Our target is a chemotaxis signal transduction protein from Bacillus, possibly just one domain of it.

Target sequence: MATLGHAVTFMMGNQPYAISLEYIKSIEPFDLIETQEPGSSVILGKSIIRDEEVIVLDLQSFLLDHPFQQTEESRLLYVEAENERFAIAVSAGEVINGHDLKLKEMGLAGNQDNQFVTNVVLLNDQIIPVINPQILFGTFHQIVR

Starting binder: MREKFVEKIREKLKNYPEEYRERAIEKFKEQYDKYPENPLFVYAEADGKDILMELVQRGDEAEVTINVQN

Backbone model:
């Protein structure tokens, strides 16, 4: 049975989410070059990470219709899946060892807006949805124009 | 909306023992009454099984996905 392994957890609204560390190239301080470009509600702007210009996504606004608010604890998760790279703005992410956390499937009839959450884990009787970046990036490409 | 979710939970668990429905509804109410998130993910346990729920409001419609696992 597959397990979560090492992952970053973070809050969106009052509910935690997780992304497997295998997709995370780095965790960076929150820093945007500019946000003046008009875009969808799901793009905060751009940042420079490892000398590359990277689009920064506001996943919280997309999921909860609740805009991301920067704090001193904010970070950018630099995420790569299948040669796609985006940064995800998060509140203070925590790295956890999920070796004992079994991935459980949510089923086939999930929310179409949430198809990038294919699995969950249970930690201390709390359900934590696990985001699949490959599916997430596909969803954002349909919206980002 | 709360009661529409309860009705859907009952429907999705109609072929399970009553304990499953009671525990699922109890946990849903506990979590929803504090933080009615959308989507909402809820965990309940009955008879040693995990009851995993995703609850989504689409306009006036309640959408519920439930997976019961050991």
């Amino acid at each position: 049975m597959a397990t979560l392994g090492h992952a970053v957890t973070f809050m969106m609204g009052n509910q935690p989410y997780a992304i497997s560390l295998e997709y995370i190239k780095s965790i960076e301080p929150f820093d945007l070059i500019e946000t003046q470009e008009p875009g969808s509600s799901v793009i905060l702007g751009k940042s420079i990470i490892r000398d590359e210009e990277v689009i920064v996504l506001d996943l919280q606004s997309f999921l909860l219709d609740h805009p991301f608010q920067q704090t001193e604890e904010s970070r950018l998760l630099y995420v790569e899946a299948e040669n796609e790279r985006f940064a995800i703005a998060v509140s203070a992410g925590e790295v956890i060892n999920g070796h004992d956390l079994k991935l459980k499937e949510m089923g086939l009839a999930g929310n179409q807006d949430n198809q990038f959450v294919t699995n969950v884990v249970l930690l201390n009787d709390q359900i934590i949805p696990v985001i699949n970046p490959q599916i997430l990036f596909g969803t954002f490409h349909q919206i980002v124009r | 909306m709360r009661e529409k979710f309860v009705e859907k939970i009952r429907e999705k668990l109609k072929n399970y023992p009553e304990e499953y429905r009671e525990r699922a509804i109890e946990k849903f109410k506990e979590q929803y009454d504090k933080y009615p998130e959308n989507p909402l993910f809820v965990y309940a346990e009955a008879d040693g099984k995990d009851i995993l729920m995703e609850l989504v409001q689409r306009g006036d419609e309640a959408e519920v996905t439930i997976n019961v696992q050991n």

Every structure and binding effect we discuss comes from a prediction model, with nothing measured at the bench.

## Step 1

We change the binder's Phe41 to Met, Tyr43 to Thr and Arg58 to Tyr. Phe41, on the first strand, makes a backbone hydrogen bond to the target's Gln15 and nestles among its Val117, Val120, Ile127 and Pro129. Nearby, Tyr43 rests on target Leu122 and Asp125, while Arg58, on the second strand, bonds to target Asn111 and Asp113.

For this variant, the predicted affinity declines sharply, and the model cannot place the binder reliably. Stripping two rings from a greasy surface is probably costly, though we cannot separate that from losing the arginine. The starting design remains our incumbent.

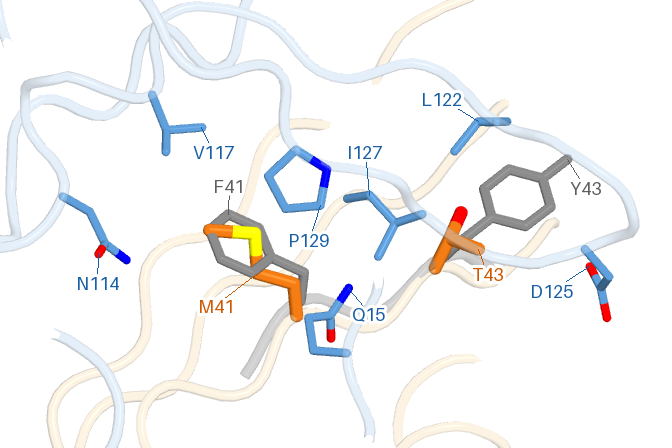
Phe41 to Met and Tyr43 to Thr near target Gln15, Val117, Leu122 and Ile127, with old side chains gray, new ones orange and target residues blue. These views use one predicted model apiece and draw its polar contacts as dashes; the text follows the consensus of the predictions, so the two can differ.

## Step 2

Next come Tyr35 to Asp, in a binder loop touching the target's Asn14, and Tyr43 to Asn, over its Leu122 and Asp125.

Given these changes, the model would expect diminished binding. Both new residues find hydrogen bonds, to Asn14 and Asp125 respectively, but the binder's Phe41 loses its backbone bond and its contact with target Val117. New polar contacts may be poor payment for loosening that strand.

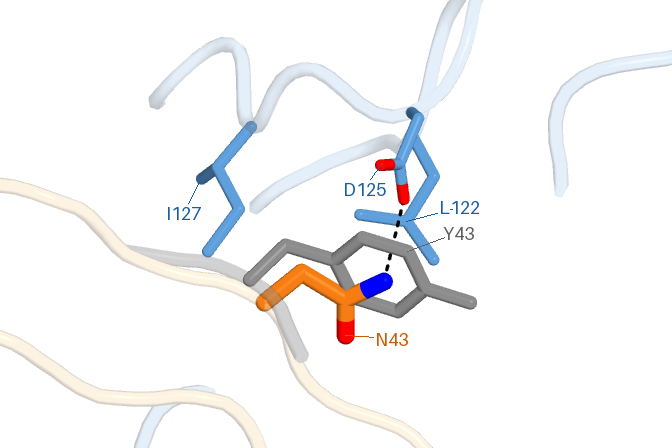
Tyr43 to Asn, with target Leu122, Asp125 and Ile127.

## Step 3

Now we try Tyr35 to Ala beside target Asn14, and Glu54 to Lys on the second strand, where the glutamate only grazes the target's Met106, Asn111 and Asn114.

With this pair, the binder is predicted to hold the target about as firmly, so we keep the incumbent. Alanine still touches Asn14, suggesting the ring is dispensable. Lysine lies along Met106 and bonds to the backbone of Asn114, for no net gain.

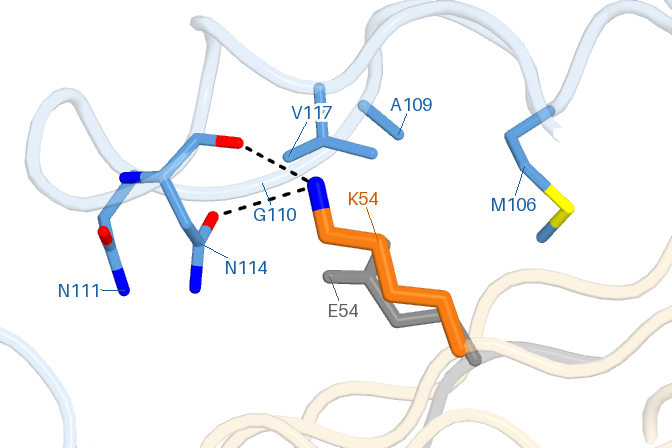
Glu54 to Lys, with target Met106, Asn111 and Asn114.

## Step 4

We change Leu40 to Phe and Gln69 to Leu. Leu40 just brushes the target's Gln15. Gln69, on the third strand, lies against target Lys104 and bonds to the backbone of Glu105.

For this variant, the computed affinity drops steeply. Phenylalanine finds no lasting partner, Leu69 hardly reaches the target, and the binder's Phe41 loses its backbone bond. Leucine's side chain cannot hydrogen bond, so both edges of the interface may be weakened.

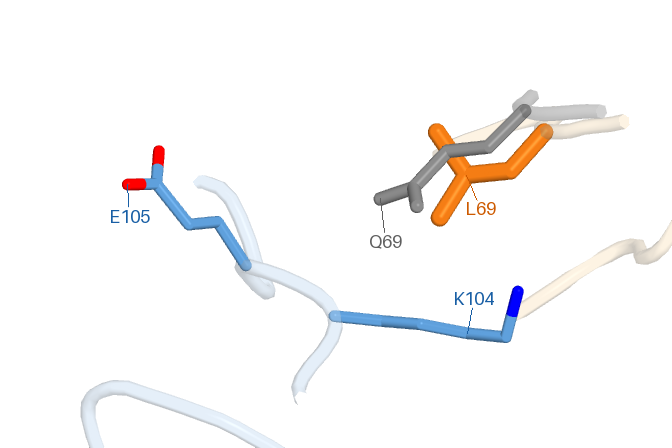
Gln69 to Leu, with target Lys104 and Glu105.

## Step 5

Here we take Tyr35 to Leu, beside target Asn14, and Lys49 to Ala, a second-strand position with no regular target contact.

Given these changes, the model would expect greatly diminished binding. Neither new residue engages the target. The binder's Pro36 and Leu40 pick up contacts, while its Glu37 loses its hydrogen bonds to Asn14. That loop rearrangement may contribute, but the contacts leave the size of the drop unexplained.

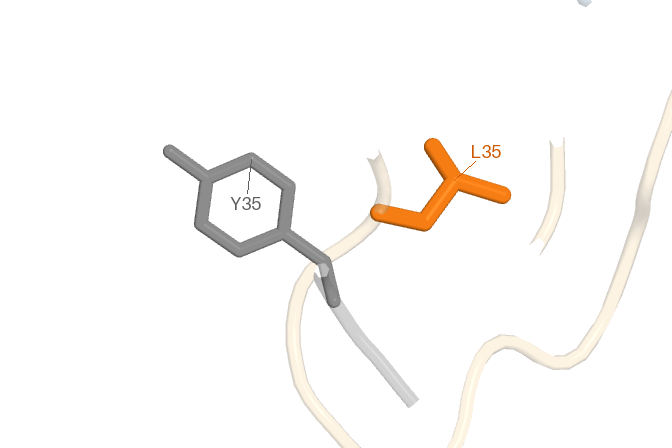
Tyr35 to Leu, with the old binder laid onto the new pose and no target residue near enough to draw.

## Step 6

We combine Tyr35 to Ala, beside target Asn14, with Val56 to Gln and Thr65 to Gln. Val56 skims the target's Asn111, and Thr65, on the third strand, bonds to the backbone of its Ala109.

With these three, the binder is predicted to hold the target less firmly. It settles in a different position, Gln65 meets target Gln112 instead, and the binder's Glu37 again lets go of Asn14. Ala35 was tolerated earlier, so suspicion falls on the glutamines, perhaps too long for this spot.

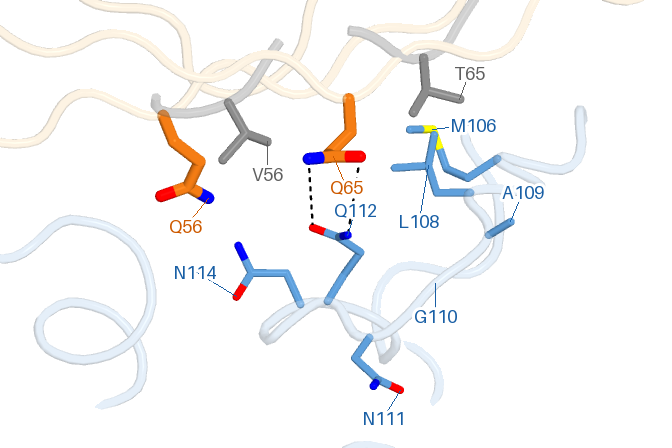
Thr65 to Gln and Val56 to Gln, with target Ala109, Asn111, Gln112 and Asn114.

## Step 7

Next are Tyr35 to His, beside target Asn14, and Asn67 to His, where the third strand bonds to the backbone of target Glu105.

For this variant, the modelled affinity declines. His35 keeps its contact, but His67 loses the hydrogen bond, and the binder's Phe41 and Gln69 each give up an interaction. Asparagine's compact amide probably fits that backbone better than a ring does.

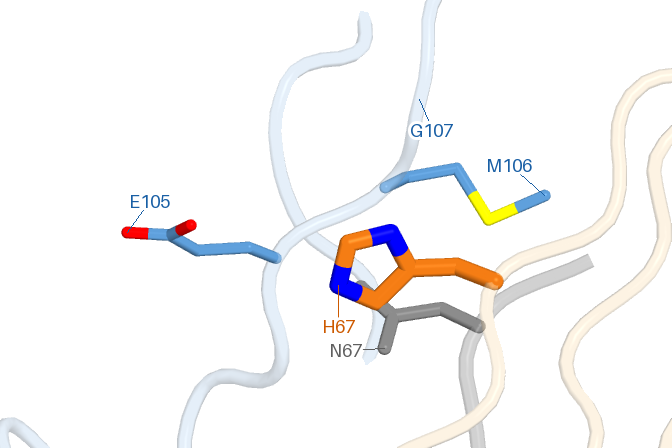
Asn67 to His, with target Glu105, Met106 and Gly107.

## Step 8

We change Leu40 to His, Met53 to Phe and Glu63 to Lys, one on each strand. The originals only graze the target, at Gln15, Met106 and the Ala109 to Asn111 loop respectively.

Given this trio, the model would expect much weaker binding, and it finds no dependable arrangement of the complex. Such faint contacts explain little. Leu40 and Met53 may instead support the binder's own fold.

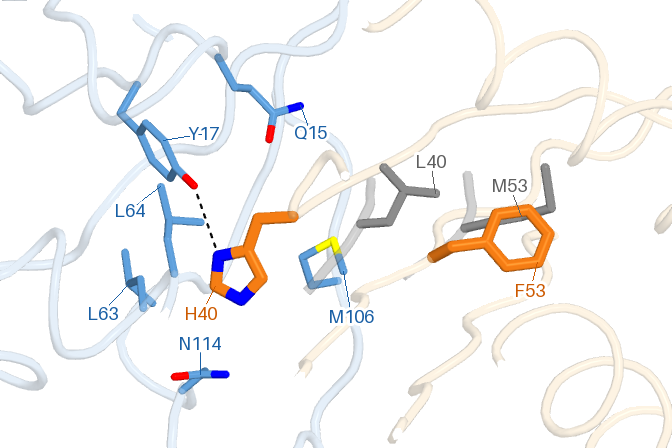
Leu40 to His and Met53 to Phe, with target Gln15, Tyr17 and Met106.

## Step 9

On the second strand, we try Leu52 to Val and Glu54 to Arg. Leu52 sits against the target's Lys104, Val120 and Leu122, while Glu54 makes only glancing contact around Met106.

With this pair, the binder is predicted to hold the target more firmly, and we have a new incumbent. Val52, Arg54 and the binder's Phe41 now all touch Met106. Arg54 also reaches target Asn114 and bonds to the backbone of Val117. Plausibly, the smaller valine lets its neighbors close in, while arginine offers a greasy stem and a hydrogen-bonding tip. Neither change is tested alone.

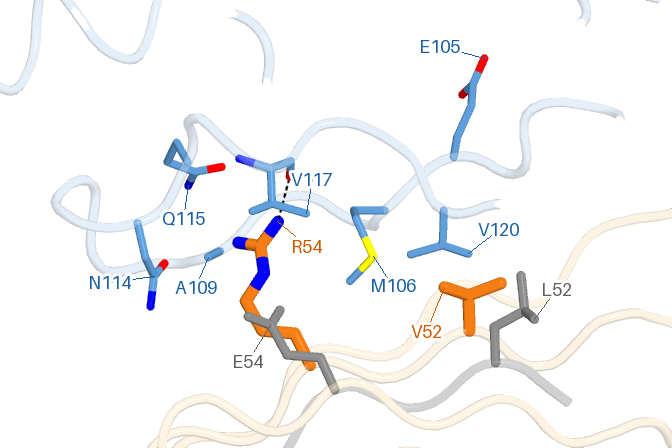
Leu52 to Val and Glu54 to Arg, with target Met106, Asn114, Val117 and Val120.

## Step 10

From that design we make Tyr35 to Gly, Val52 to Ile and Gln69 to Glu. The old residues touch the target's Asn14, its Met106 and Val120, and its Lys104 and Glu105, respectively.

For this variant, the predicted affinity declines. Gly35 loses Asn14, Glu69 keeps the glutamine's contacts, and Ile52 reaches Lys104 as the binder's Tyr43 leaves it. A floppier loop or crowding by isoleucine could be responsible.

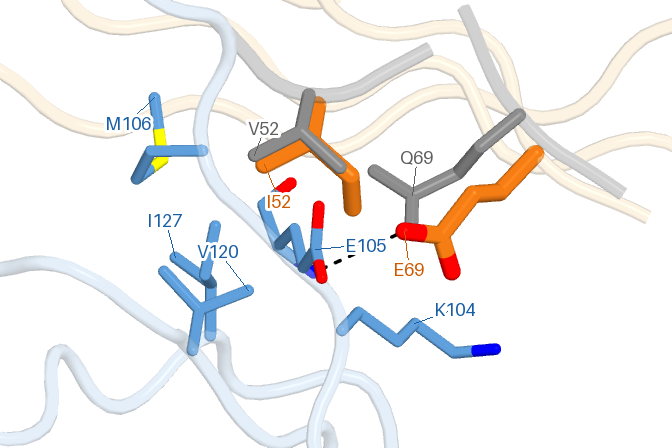
Val52 to Ile and Gln69 to Glu, with target Lys104, Glu105, Met106 and Val120.

## Step 11

Now we try Arg54 to Ile and Val56 to Ala. Arg54 spans the target's Met106, Asn114 and Val117, and Val56 lightly touches Asn114.

Given these changes, the model would expect severely diminished binding. Isoleucine retains only Met106, and alanine falls out of reach. Greasy contact alone seems insufficient at position 54, although trimming the valine may share the blame.

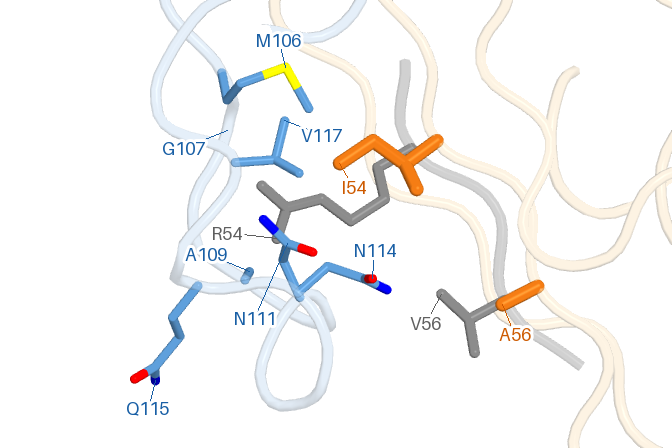
Arg54 to Ile and Val56 to Ala, with target Met106, Asn114 and Val117.

## Step 12

We change Tyr35 to Trp, beside target Asn14, and Arg54 to Tyr, where arginine covers target Met106 and bonds to the Val117 backbone.

With this pair, the binder is predicted to hold the target about as firmly, and the incumbent stays. Tryptophan keeps the Asn14 contact. Tyrosine covers target Met106 and Leu108 and hydrogen bonds to Asn114. So reach and a polar tip may matter more here than positive charge.

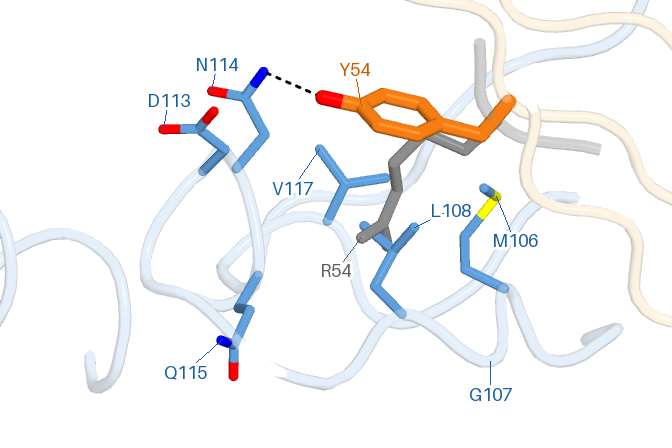
Arg54 to Tyr, with target Met106, Leu108 and Asn114.

## Step 13

Next come Arg58 to Lys and Glu63 to Asp. Arg58 bonds to the target's Asn111 and forms a salt bridge with its Asp113, while Glu63 merely brushes Asn111.

For this variant, the computed affinity holds roughly steady, leaving the incumbent in place. The salt bridge goes, but lysine bonds to the Asn111 backbone and aspartate to target Gln112. This polar loop apparently accepts alternative partners.

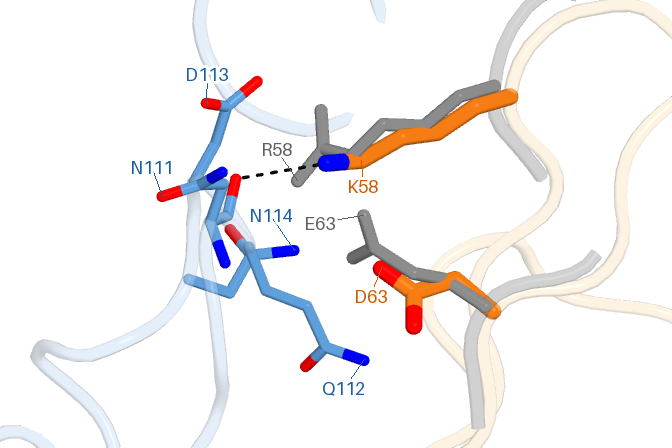
Arg58 to Lys and Glu63 to Asp, with target Asn111, Gln112 and Asp113.

## Step 14

We make Glu30 to Lys, Tyr35 to His and Pro39 to Phe. Glu30, on the second helix, has no lasting target contact, and Tyr35 touches target Asn14. Pro39, on the first strand, makes a backbone bond to the target's Gln15 and rests on its Leu63.

Given these changes, the model would expect improved binding, and this becomes the incumbent. Phe39 gives up that bond but spreads across target Tyr17, Leu63, Leu64 and Asn114, with the binder's Asn38 joining in at Leu64. Arg54 switches its backbone bonding from target Val117 to Ala109. Since Lys30 stays clear and His35 simply keeps Asn14, covering that hydrophobic patch is the likeliest reason, though it is not isolated.

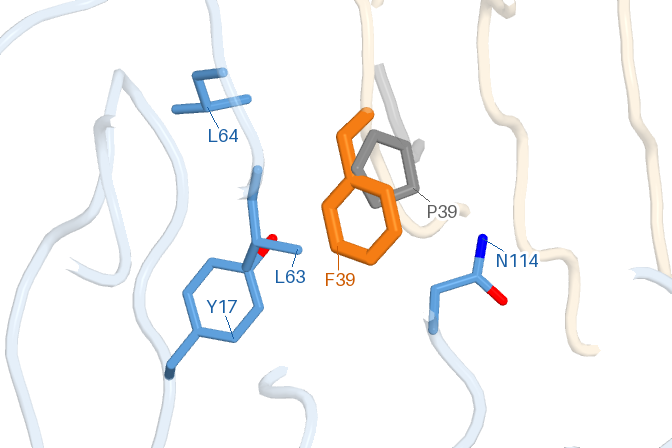
Pro39 to Phe, with target Tyr17, Leu63, Leu64 and Asn114.

## Step 15

Here we try Glu37 to Asn, Met53 to Arg and Glu63 to Leu. The loop residue Glu37 hydrogen bonds to the target's Asn14, Met53 skims its Met106, and Glu63 now bonds to its Asn114.

With these three, the binder is predicted to hold the target far less firmly, and no trustworthy placement emerges. Disrupted hydrogen bonds could explain it, as could a charge at a position that may support the fold.

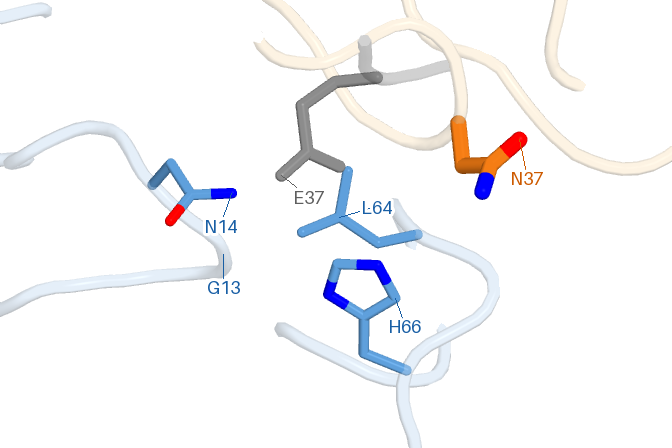
Glu37 to Asn, with the variant laid onto the earlier design's pose near target Gly13, Asn14, Leu64 and His66.

## Step 16

We change Tyr16 to Lys, Arg54 to His and Val56 to His. Tyr16 sits in a loop without regular target contact. Arg54 covers target Met106 and bonds to the Ala109 and Asn114 backbones, while Val56 grazes Asn114.

For this variant, the predicted affinity falls heavily. The binder moves, leaving His54 faintly touching target Ile127 and His56 bonded to Gln15. Histidine may be too short to do arginine's job, though the other changes could contribute.

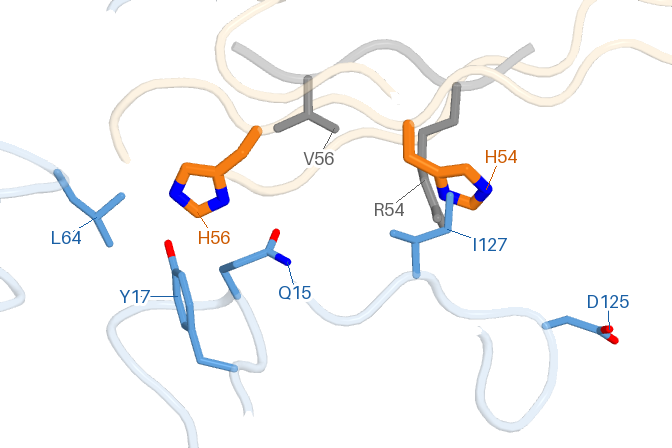
Arg54 to His and Val56 to His, with the old binder laid onto the new pose near target Gln15, Tyr17 and Ile127.

## What this target wants

The best design overall comes from step 14 and carries Glu30 to Lys, Tyr35 to His, Pro39 to Phe, Leu52 to Val and Glu54 to Arg. It is predicted to bind far better than the start, with a confidently modelled interface.

Final binder: MREKFVEKIREKLKNYPEEYRERAIEKFKKQYDKHPENFLFVYAEADGKDIVMRLVQRGDEAEVTINVQN

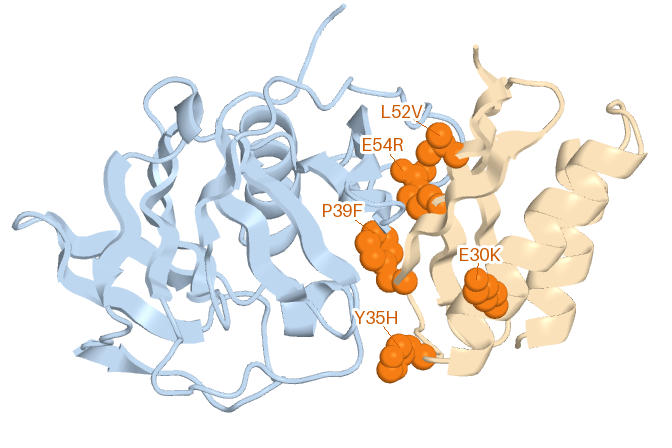
The whole final complex, with the target pale blue, the binder pale orange and side chains that differ from the start as orange spheres.

The predictions favor aromatic residues along the binder's first strand: Phe39 over the target's Tyr17, Leu63 and Leu64, Phe41 among its Met106, Val117, Ile127 and Pro129, and Tyr43 over its Leu122. On the second strand, they favor a compact valine at 52, paired with a long, polar-tipped residue at 54, arginine or tyrosine, lying across target Met106.

Around that center, they favor keeping the binder's polar partners: Glu37 for target Asn14, Asp50 for Lys104, and Thr65, Asn67 and Gln69 for the backbone at Ala109 and Glu105. Binder positions 35 and 58 allow some latitude. The changes to avoid, each seen only in combination, are shrinking the aromatics at 41 and 43, shortening the side chain at 54, disturbing the backbone hydrogen bonds of Phe41 and the third strand, and replacing Leu40, Met53 or Val56, which may matter more than their faint contacts suggest.